An arginine on a loop of the sulfurtransferase complex subunit TusD, from Colwelliaceae, is the most distinctive residue of the site examined here. It offers both a positive charge and a long side chain to lean against, and it lies near a largely nonpolar stretch of strands and helix. The binder is a nanobody of 122 residues, numbered sequentially rather than by an antibody scheme. All structures and binding effects described here are computed, and none has been measured.

Target sequence: MSVYTLVVTTPPHQNNTATALEFAQATLAAGHTINGIFFYRDGVLNASKLTAMPSDELQAISAFVKLNEDHQVPLHLCITAGEKRGLTDDQQTMNIHSAFTVSGLGEMVELSTNADKVIQL

Starting nanobody: QVQLQESGGGLVQAGGSLRLSCAASGNDEPFLGMGWYRQAPGKEREFVASITLFGITDYADSVKGRFTISRDNAKNTVYLQMNSLKPEDTAVYYCAVSDLLDIRDRSAIDYWGQGTQVTVSS

In silico complex, binder last:
Amino acid sequence: MSVYTLVVTTPPHQNNTATALEFAQATLAAGHTINGIFFYRDGVLNASKLTAMPSDELQAISAFVKLNEDHQVPLHLCITAGEKRGLTDDQQTMNIHSAFTVSGLGEMVELSTNADKVIQL
Amino acid sequence: QVQLQESGGGLVQAGGSLRLSCAASGNDEPFLGMGWYRQAPGKEREFVASITLFGITDYADSVKGRFTISRDNAKNTVYLQMNSLKPEDTAVYYCAVSDLLDIRDRSAIDYWGQGTQVTVSS
Repeated sequence: MSVYTLVVTTPPHQNNTATALEFAQATLAAGHTINGIFFYRDGVLNASKLTAMPSDELQAISAFVKLNEDHQVPLHLCITAGEKRGLTDDQQTMNIHSAFTVSGLGEMVELSTNADKVIQL
Repeated sequence: QVQLQESGGGLVQAGGSLRLSCAASGNDEPFLGMGWYRQAPGKEREFVASITLFGITDYADSVKGRFTISRDNAKNTVYLQMNSLKPEDTAVYYCAVSDLLDIRDRSAIDYWGQGTQVTVSS
């Protein structure tokens, strides 16, 4: 049994994001734990409430939210990457789904220190 | 345009120390992987050390315990402290940066520095 930290740098519509979700689901099904998923670069777009995917495509944001709700997987959104991409206004985070927590690199260092493996997908 | 500025190379006697620095510019966000490769004459460029955005370090077996990698994200700079240098450490040292955390494979490297010569005399 291992503790994983996952890093997602791809937006909801890219194949790598689907791979990250499959890996997370398989990791949990195998009895491992995920102590957090860190969204960096374009990966922060997975937290956007404004994203609308056609119903026949992967609903990545809903899938990440389900990991949080069903398995208590923390979802960490990089504060600076979010600001650069318009997900936050200086004093508001209204464009970000409530399952996500805005976090800095210091919090990610703590998560990675407590993990057995840090995997970028 | 990403640019990498290396410094700190030179000539040193065996047992001595050097500190390499590499300052990156032109990138919008800190690189996920930063590190160092080296190339001795007639040999392939080989992995030396890496450090992730989160501070996780990795070292080639030949340098473990002697070299220490660090980074300063605010300065966009990676450092390599090289202690207990041996003649076999003589090489051109290249700064390497990537949008991937794991940079042990050269194919993962997005940008290379120009290289700085390290020469260790016996």

The arginine is the target's R41. At the outset it pairs with the binder's D99 in CDR3 and touches E29, P30 and L32 in CDR1. From CDR2, L53, F54 and I56 cover the target's V7, F38, Y40, L105, M108 and V118, while the binder's L101 lies against the target's V7 and Q120.

## Trial 1: Position 99

Swapping D to Y at position 99 is predicted to weaken binding. The aspartate forms a salt bridge with the target's R41, whereas the tyrosine rests against R41 and Y40, keeping the backbone hydrogen bond to Q120. CDR1 adjusts too: the binder's E29 gains a salt bridge to R41, but E29 and P30 lose their backbone hydrogen bonds to it. In this setting the new contacts apparently fail to repay those given up, and D99 stays.

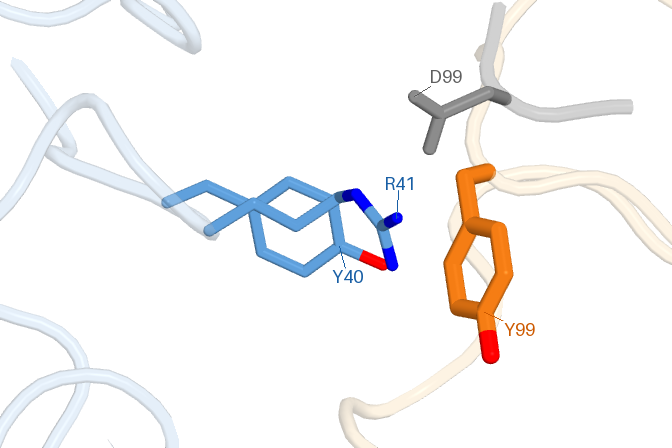
D to Y at position 99 beside the target's Y40 and R41, with the old side chain gray, the new one orange and target residues blue. Here and below, any dashes link polar atoms that lie close in one sampled model; the text goes by what most predictions agree on, which may be fewer bonds.

## Trial 2: Position 56

With I to R at position 56, the prediction is essentially unchanged. Like the isoleucine, the arginine touches the target's V118, and it adds hydrogen bonds to the backbone of S112 and A115. Elsewhere, the binder's L32 loses touch with Q120. The new bonds may do little more than replace bonds to water, and the swap is not kept.

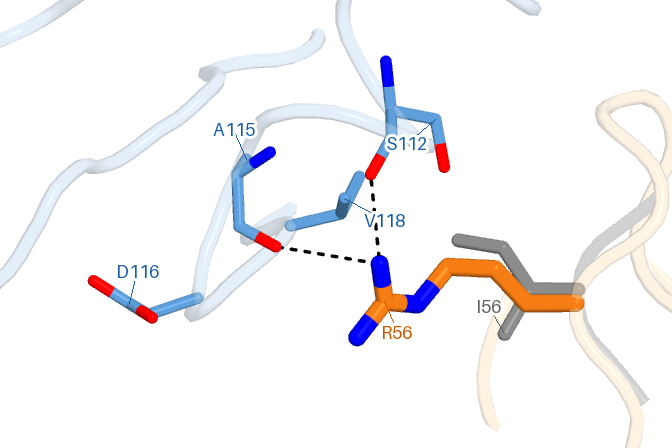
I to R at position 56, with the target's S112, A115, D116 and V118.

## Trial 3: Position 32

Changing L to V at position 32 gives a poorer predicted binder. Leucine reaches the target's Y40, R41 and Q120, but the shorter valine reaches only Y40. Although the binder's L101 picks up a contact with V118, valine probably fills this space less well, and L32 remains.

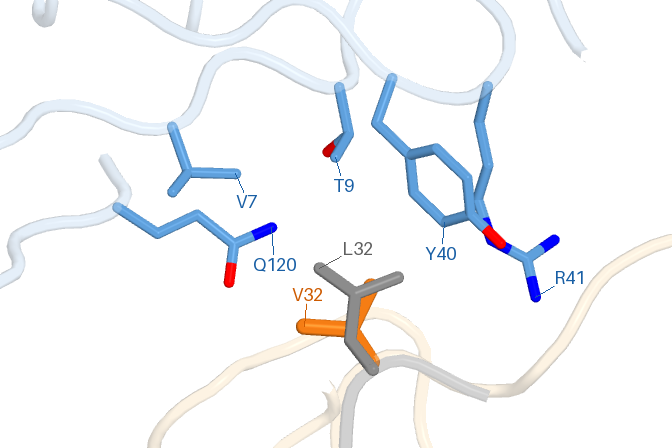
L to V at position 32, with the target's V7, T9, Y40, R41 and Q120.

## Trial 4: Positions 32 and 100

Together, L to Y at position 32 and L to M at position 100 come out far behind in the prediction. No reliable arrangement of the complex emerges, so there are no new contacts to read. The binder's L32 sits among the target's Y40, R41 and Q120, whereas L100 only grazes Q120. Crowding by the tyrosine is therefore plausible, though the two effects cannot be separated. Both swaps are dropped.

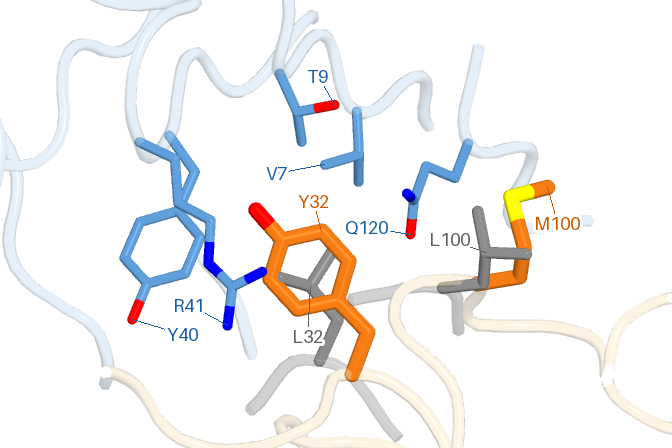
L to Y at position 32 and L to M at position 100, with the target's V7, T9, Y40, R41 and Q120.

## Trial 5: Positions 30 and 99

The combination of P to F at position 30 and D to N at position 99 is predicted to strengthen binding. Phenylalanine preserves the proline's backbone hydrogen bonds to the target's Y40 and R41 and extends to L105, a natural nonpolar partner for its ring. Asparagine replaces the salt bridge with a hydrogen bond and side-chain contact to R41, while its backbone still holds Q120. The binder's L32 slips away from Q120. Either swap could account for the gain, and both are carried forward in what is now the best design so far.

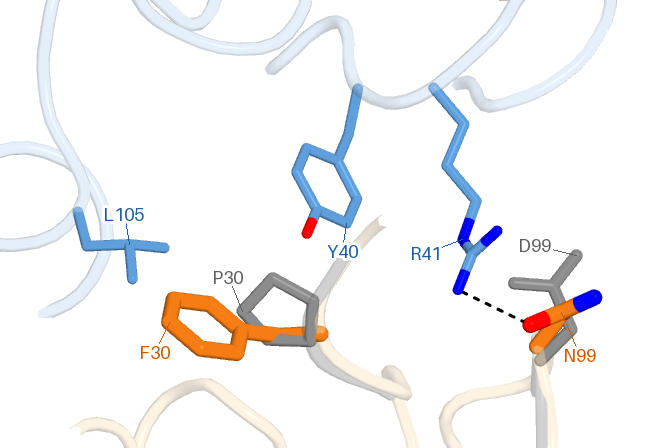
P to F at position 30 and D to N at position 99, with the target's Y40, R41 and L105.

## Trial 6: Positions 31 and 101

Swapping F to R at position 31 and L to Y at position 101 is predicted to be severely damaging. The variant cannot be placed on the target with confidence. The binder's F31 hardly meets R41, but an arginine there could bring like charges together. L101 contacts the target's V7 and Q120 and bonds to Q120 through its backbone, a fit that a larger ring might disturb. The cause stays unresolved, and neither swap is kept.

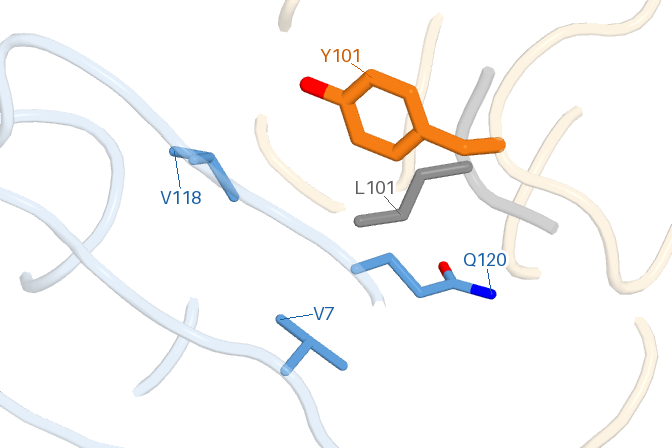
L to Y at position 101, with the target's V7, V118 and Q120.

## Trial 7: Positions 28 and 100

A variant with D to W at position 28 and L to H at position 100 comes out behind in the prediction. Tryptophan retains the backbone hydrogen bond to the target's K84 and also lies against that lysine. Histidine, like leucine, only brushes Q120, and the binder's I56 loses V118. Removing a negative charge near the target's K84, R85 and R41 may be costly, although the histidine could also contribute. D28 and L100 stay.

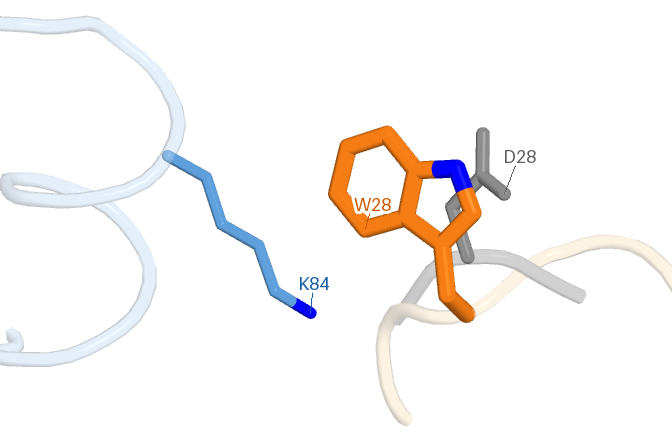
D to W at position 28, with the target's K84.

## Trial 8: Positions 53 and 101

Introducing L to R at position 53 with L to H at position 101 yields a much poorer predicted binder. Its placement is too uncertain to describe. In the best design so far, L53 lies against the target's Y40 and L105, and L101 against V7 and Q120. Both swaps put polar groups into largely nonpolar contacts, where shedding water is likely to be expensive. Either could be responsible, and both leucines are retained.

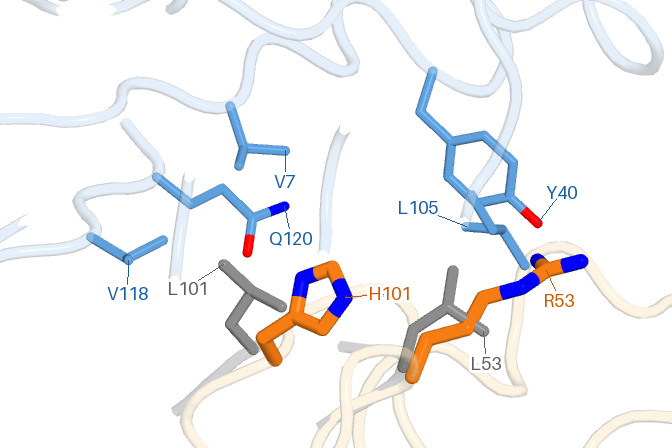
L to R at position 53 and L to H at position 101, laid onto the earlier design's pose, with the target's V7, Y40, L105, V118 and Q120.

## Trial 9: Positions 30 and 54

Replacing two rings, F to N at position 30 and F to N at position 54, is predicted to weaken binding greatly. No dependable bound structure results. Beforehand, the binder's F30 touches the target's L105, and F54 nestles among V7, F38, L105 and M108. Small, polar asparagines would probably leave this greasy surface poorly covered, though their separate costs are unknown. The phenylalanines stay.

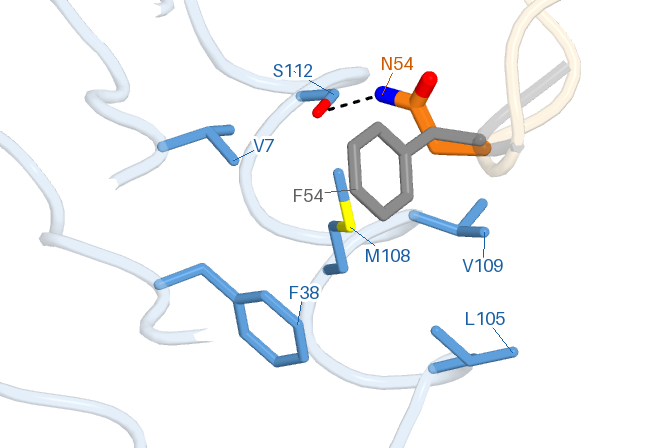
F to N at position 54, with the target's V7, F38, L105, M108, V109 and S112.

## Trial 10: Positions 30 and 32

The pair F to I at position 30 and L to I at position 32 falls far behind in the prediction. The model finds no convincing way to dock it. In the best design so far, F30 bonds through its backbone to the target's Y40 and R41, and L32 touches T9 and Y40. Isoleucine is nonpolar too, but it branches next to the backbone, so shape may be the difficulty at either position. The pair is set aside.

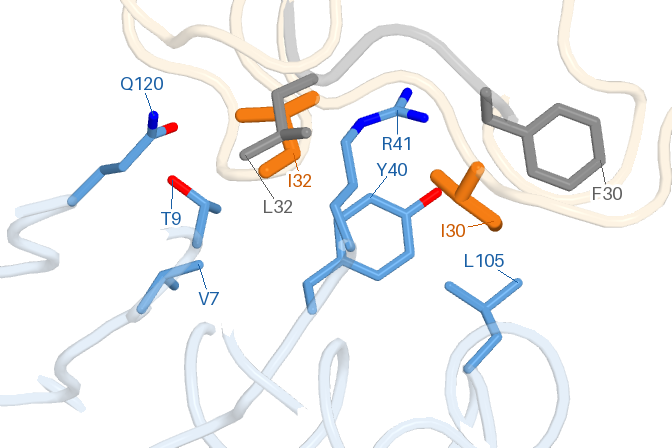
F to I at position 30 and L to I at position 32, with the target's V7, T9, Y40, R41, L105 and Q120.

## Trial 11: Position 56

Tried now alongside F30 and N99, I to R at position 56 is predicted to be tolerated, with no clear gain or loss. Arginine keeps the contact with the target's V118 and bonds to the backbone of S112, A115 and D116. As in trial 2, extra hydrogen bonds bring no evident benefit, and I56 remains.

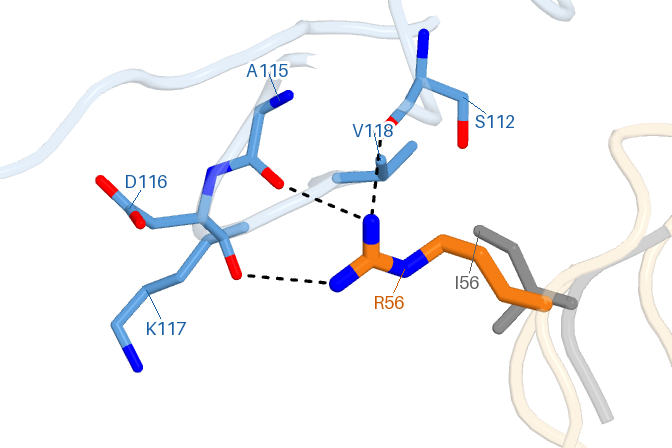
I to R at position 56, with the target's S112, A115, D116, K117 and V118.

## Trial 12: Position 101

On its own, L to F at position 101 is predicted to be strongly damaging. Phenylalanine keeps the leucine's contacts with the target's V7 and Q120, including the backbone hydrogen bond, and the only loss is the bond from the binder's E29 backbone to R41. That hardly explains so large a drop. A poor fit for rings would be consistent with this result and with the tyrosine and histidine variants of trials 6 and 8. L101 stays.

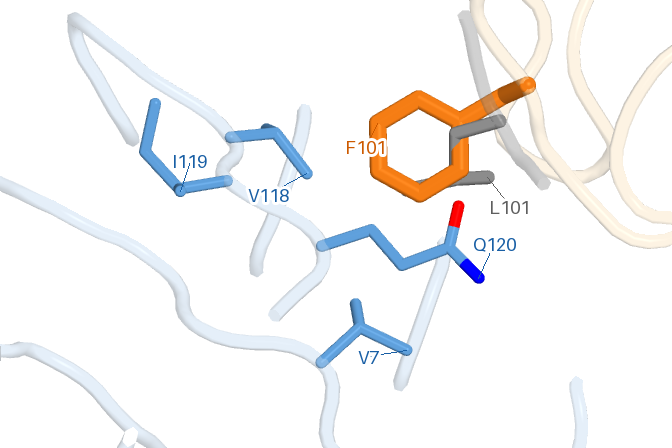
L to F at position 101, with the target's V7, V118, I119 and Q120.

## Trial 13: Position 99

Swapping N to Y at position 99 is predicted to be advantageous. Tyrosine gives up the asparagine's hydrogen bond to the target's R41 but still lies against that arginine and keeps the backbone bond to Q120. The binder's E29 trades contact with K84 for Y40, and both E29 and F30 lose their backbone bonds to R41. This variant becomes the best design so far.

An aromatic ring can pair well with arginine, yet tyrosine comes out behind in trial 1 with similar rearrangements. Here it replaces asparagine rather than aspartate, and position 30 holds phenylalanine rather than proline. The contacts do not settle which difference matters.

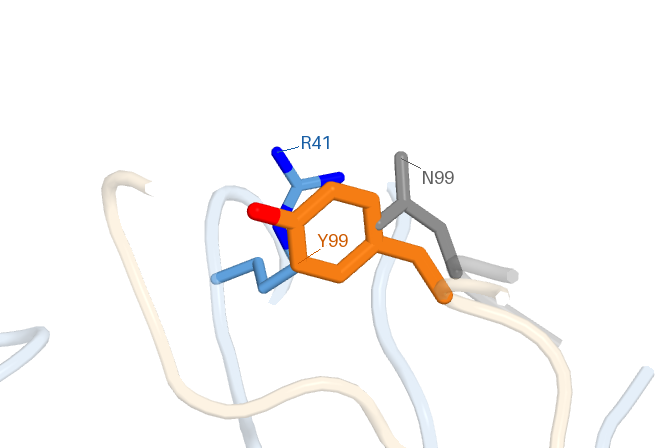
N to Y at position 99, with the target's R41.

## Trial 14: Positions 99 and 100

Combining Y to L at position 99 with L to K at position 100 makes a poorer predicted binder. Leucine maintains the contact with the target's R41 and the backbone bond to Q120, while lysine stays at the fringe of Q120. The binder's E29 moves from Y40 back to K84, and F54 loses S112. The cost might come from removing the ring or from adding positive charge near R41, and neither swap is kept.

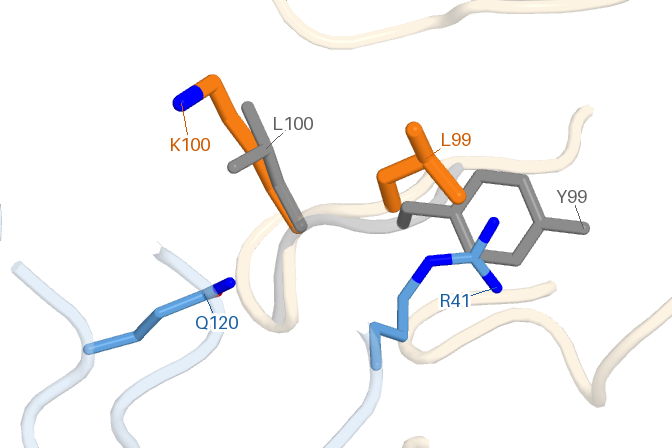
Y to L at position 99 and L to K at position 100, with the target's R41 and Q120.

## Trial 15: Positions 32 and 54

Making L to F at position 32 and F to Y at position 54 is predicted to weaken binding sharply. The resulting complex is too uncertain to interpret. In the best design so far, L32 touches the target's Y40, and F54 sits among V7, F38, M108, S112 and V118. A ring may crowd position 32, or the added hydroxyl at 54 may be buried without a partner. Both swaps are discarded.

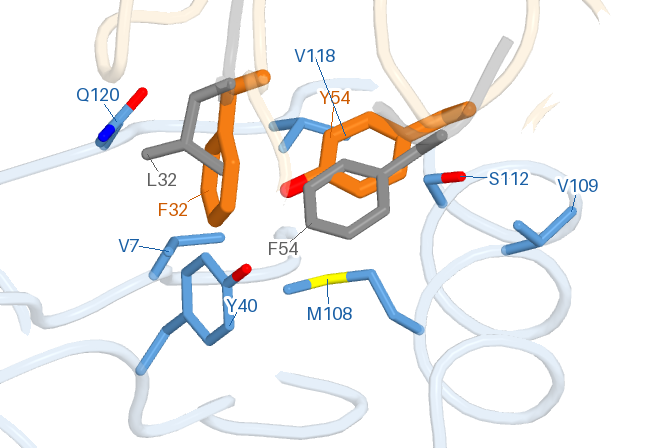
L to F at position 32 and F to Y at position 54, with the target's V7, Y40, M108, V109, S112, V118 and Q120.

## The resulting design

The best design overall comes from trial 13 and differs from the start by P to F at position 30 and D to Y at position 99. It is a far better predicted binder than the starting nanobody, though its modelled interface carries only moderate confidence.

Final nanobody: QVQLQESGGGLVQAGGSLRLSCAASGNDEFFLGMGWYRQAPGKEREFVASITLFGITDYADSVKGRFTISRDNAKNTVYLQMNSLKPEDTAVYYCAVSYLLDIRDRSAIDYWGQGTQVTVSS

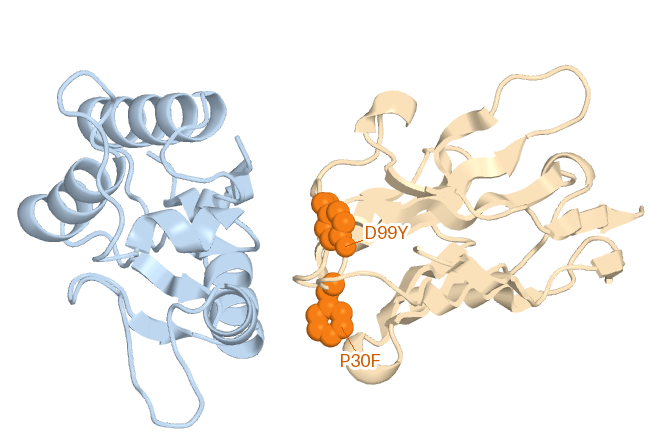
The whole final complex, with the target pale blue, the binder pale orange and the side chains that differ from the start as orange spheres.

## What this target wants

Around the target's R41, K84 and R85, the predictions favor keeping the acidic D28 and E29, both of which form salt bridges with R41 in the final model. They also favor tyrosine at position 99 when position 30 is phenylalanine. F30 holds Y40 through its backbone, but its L105 contact is absent from the final model, so the role of its ring is uncertain.

Across the nonpolar surface, the favored binder residues are F54 against V7, F38, M108 and V118, L53 against Y40 and L105, L32 against Y40, and L101 against V7 and Q120. The backbones of positions 99 and 101 anchor CDR3 to Q120, while position 56 accepts isoleucine or arginine about equally.

The clearest things to avoid, because single swaps isolate them, are phenylalanine at position 101 and valine at position 32. Paired swaps also suggest caution with other rings at those positions and with polar side chains at 53 and 54. Overall, the predictions favor closely fitting nonpolar side chains beside an acidic CDR1, and extra hydrogen bonds alone are no guarantee of improvement.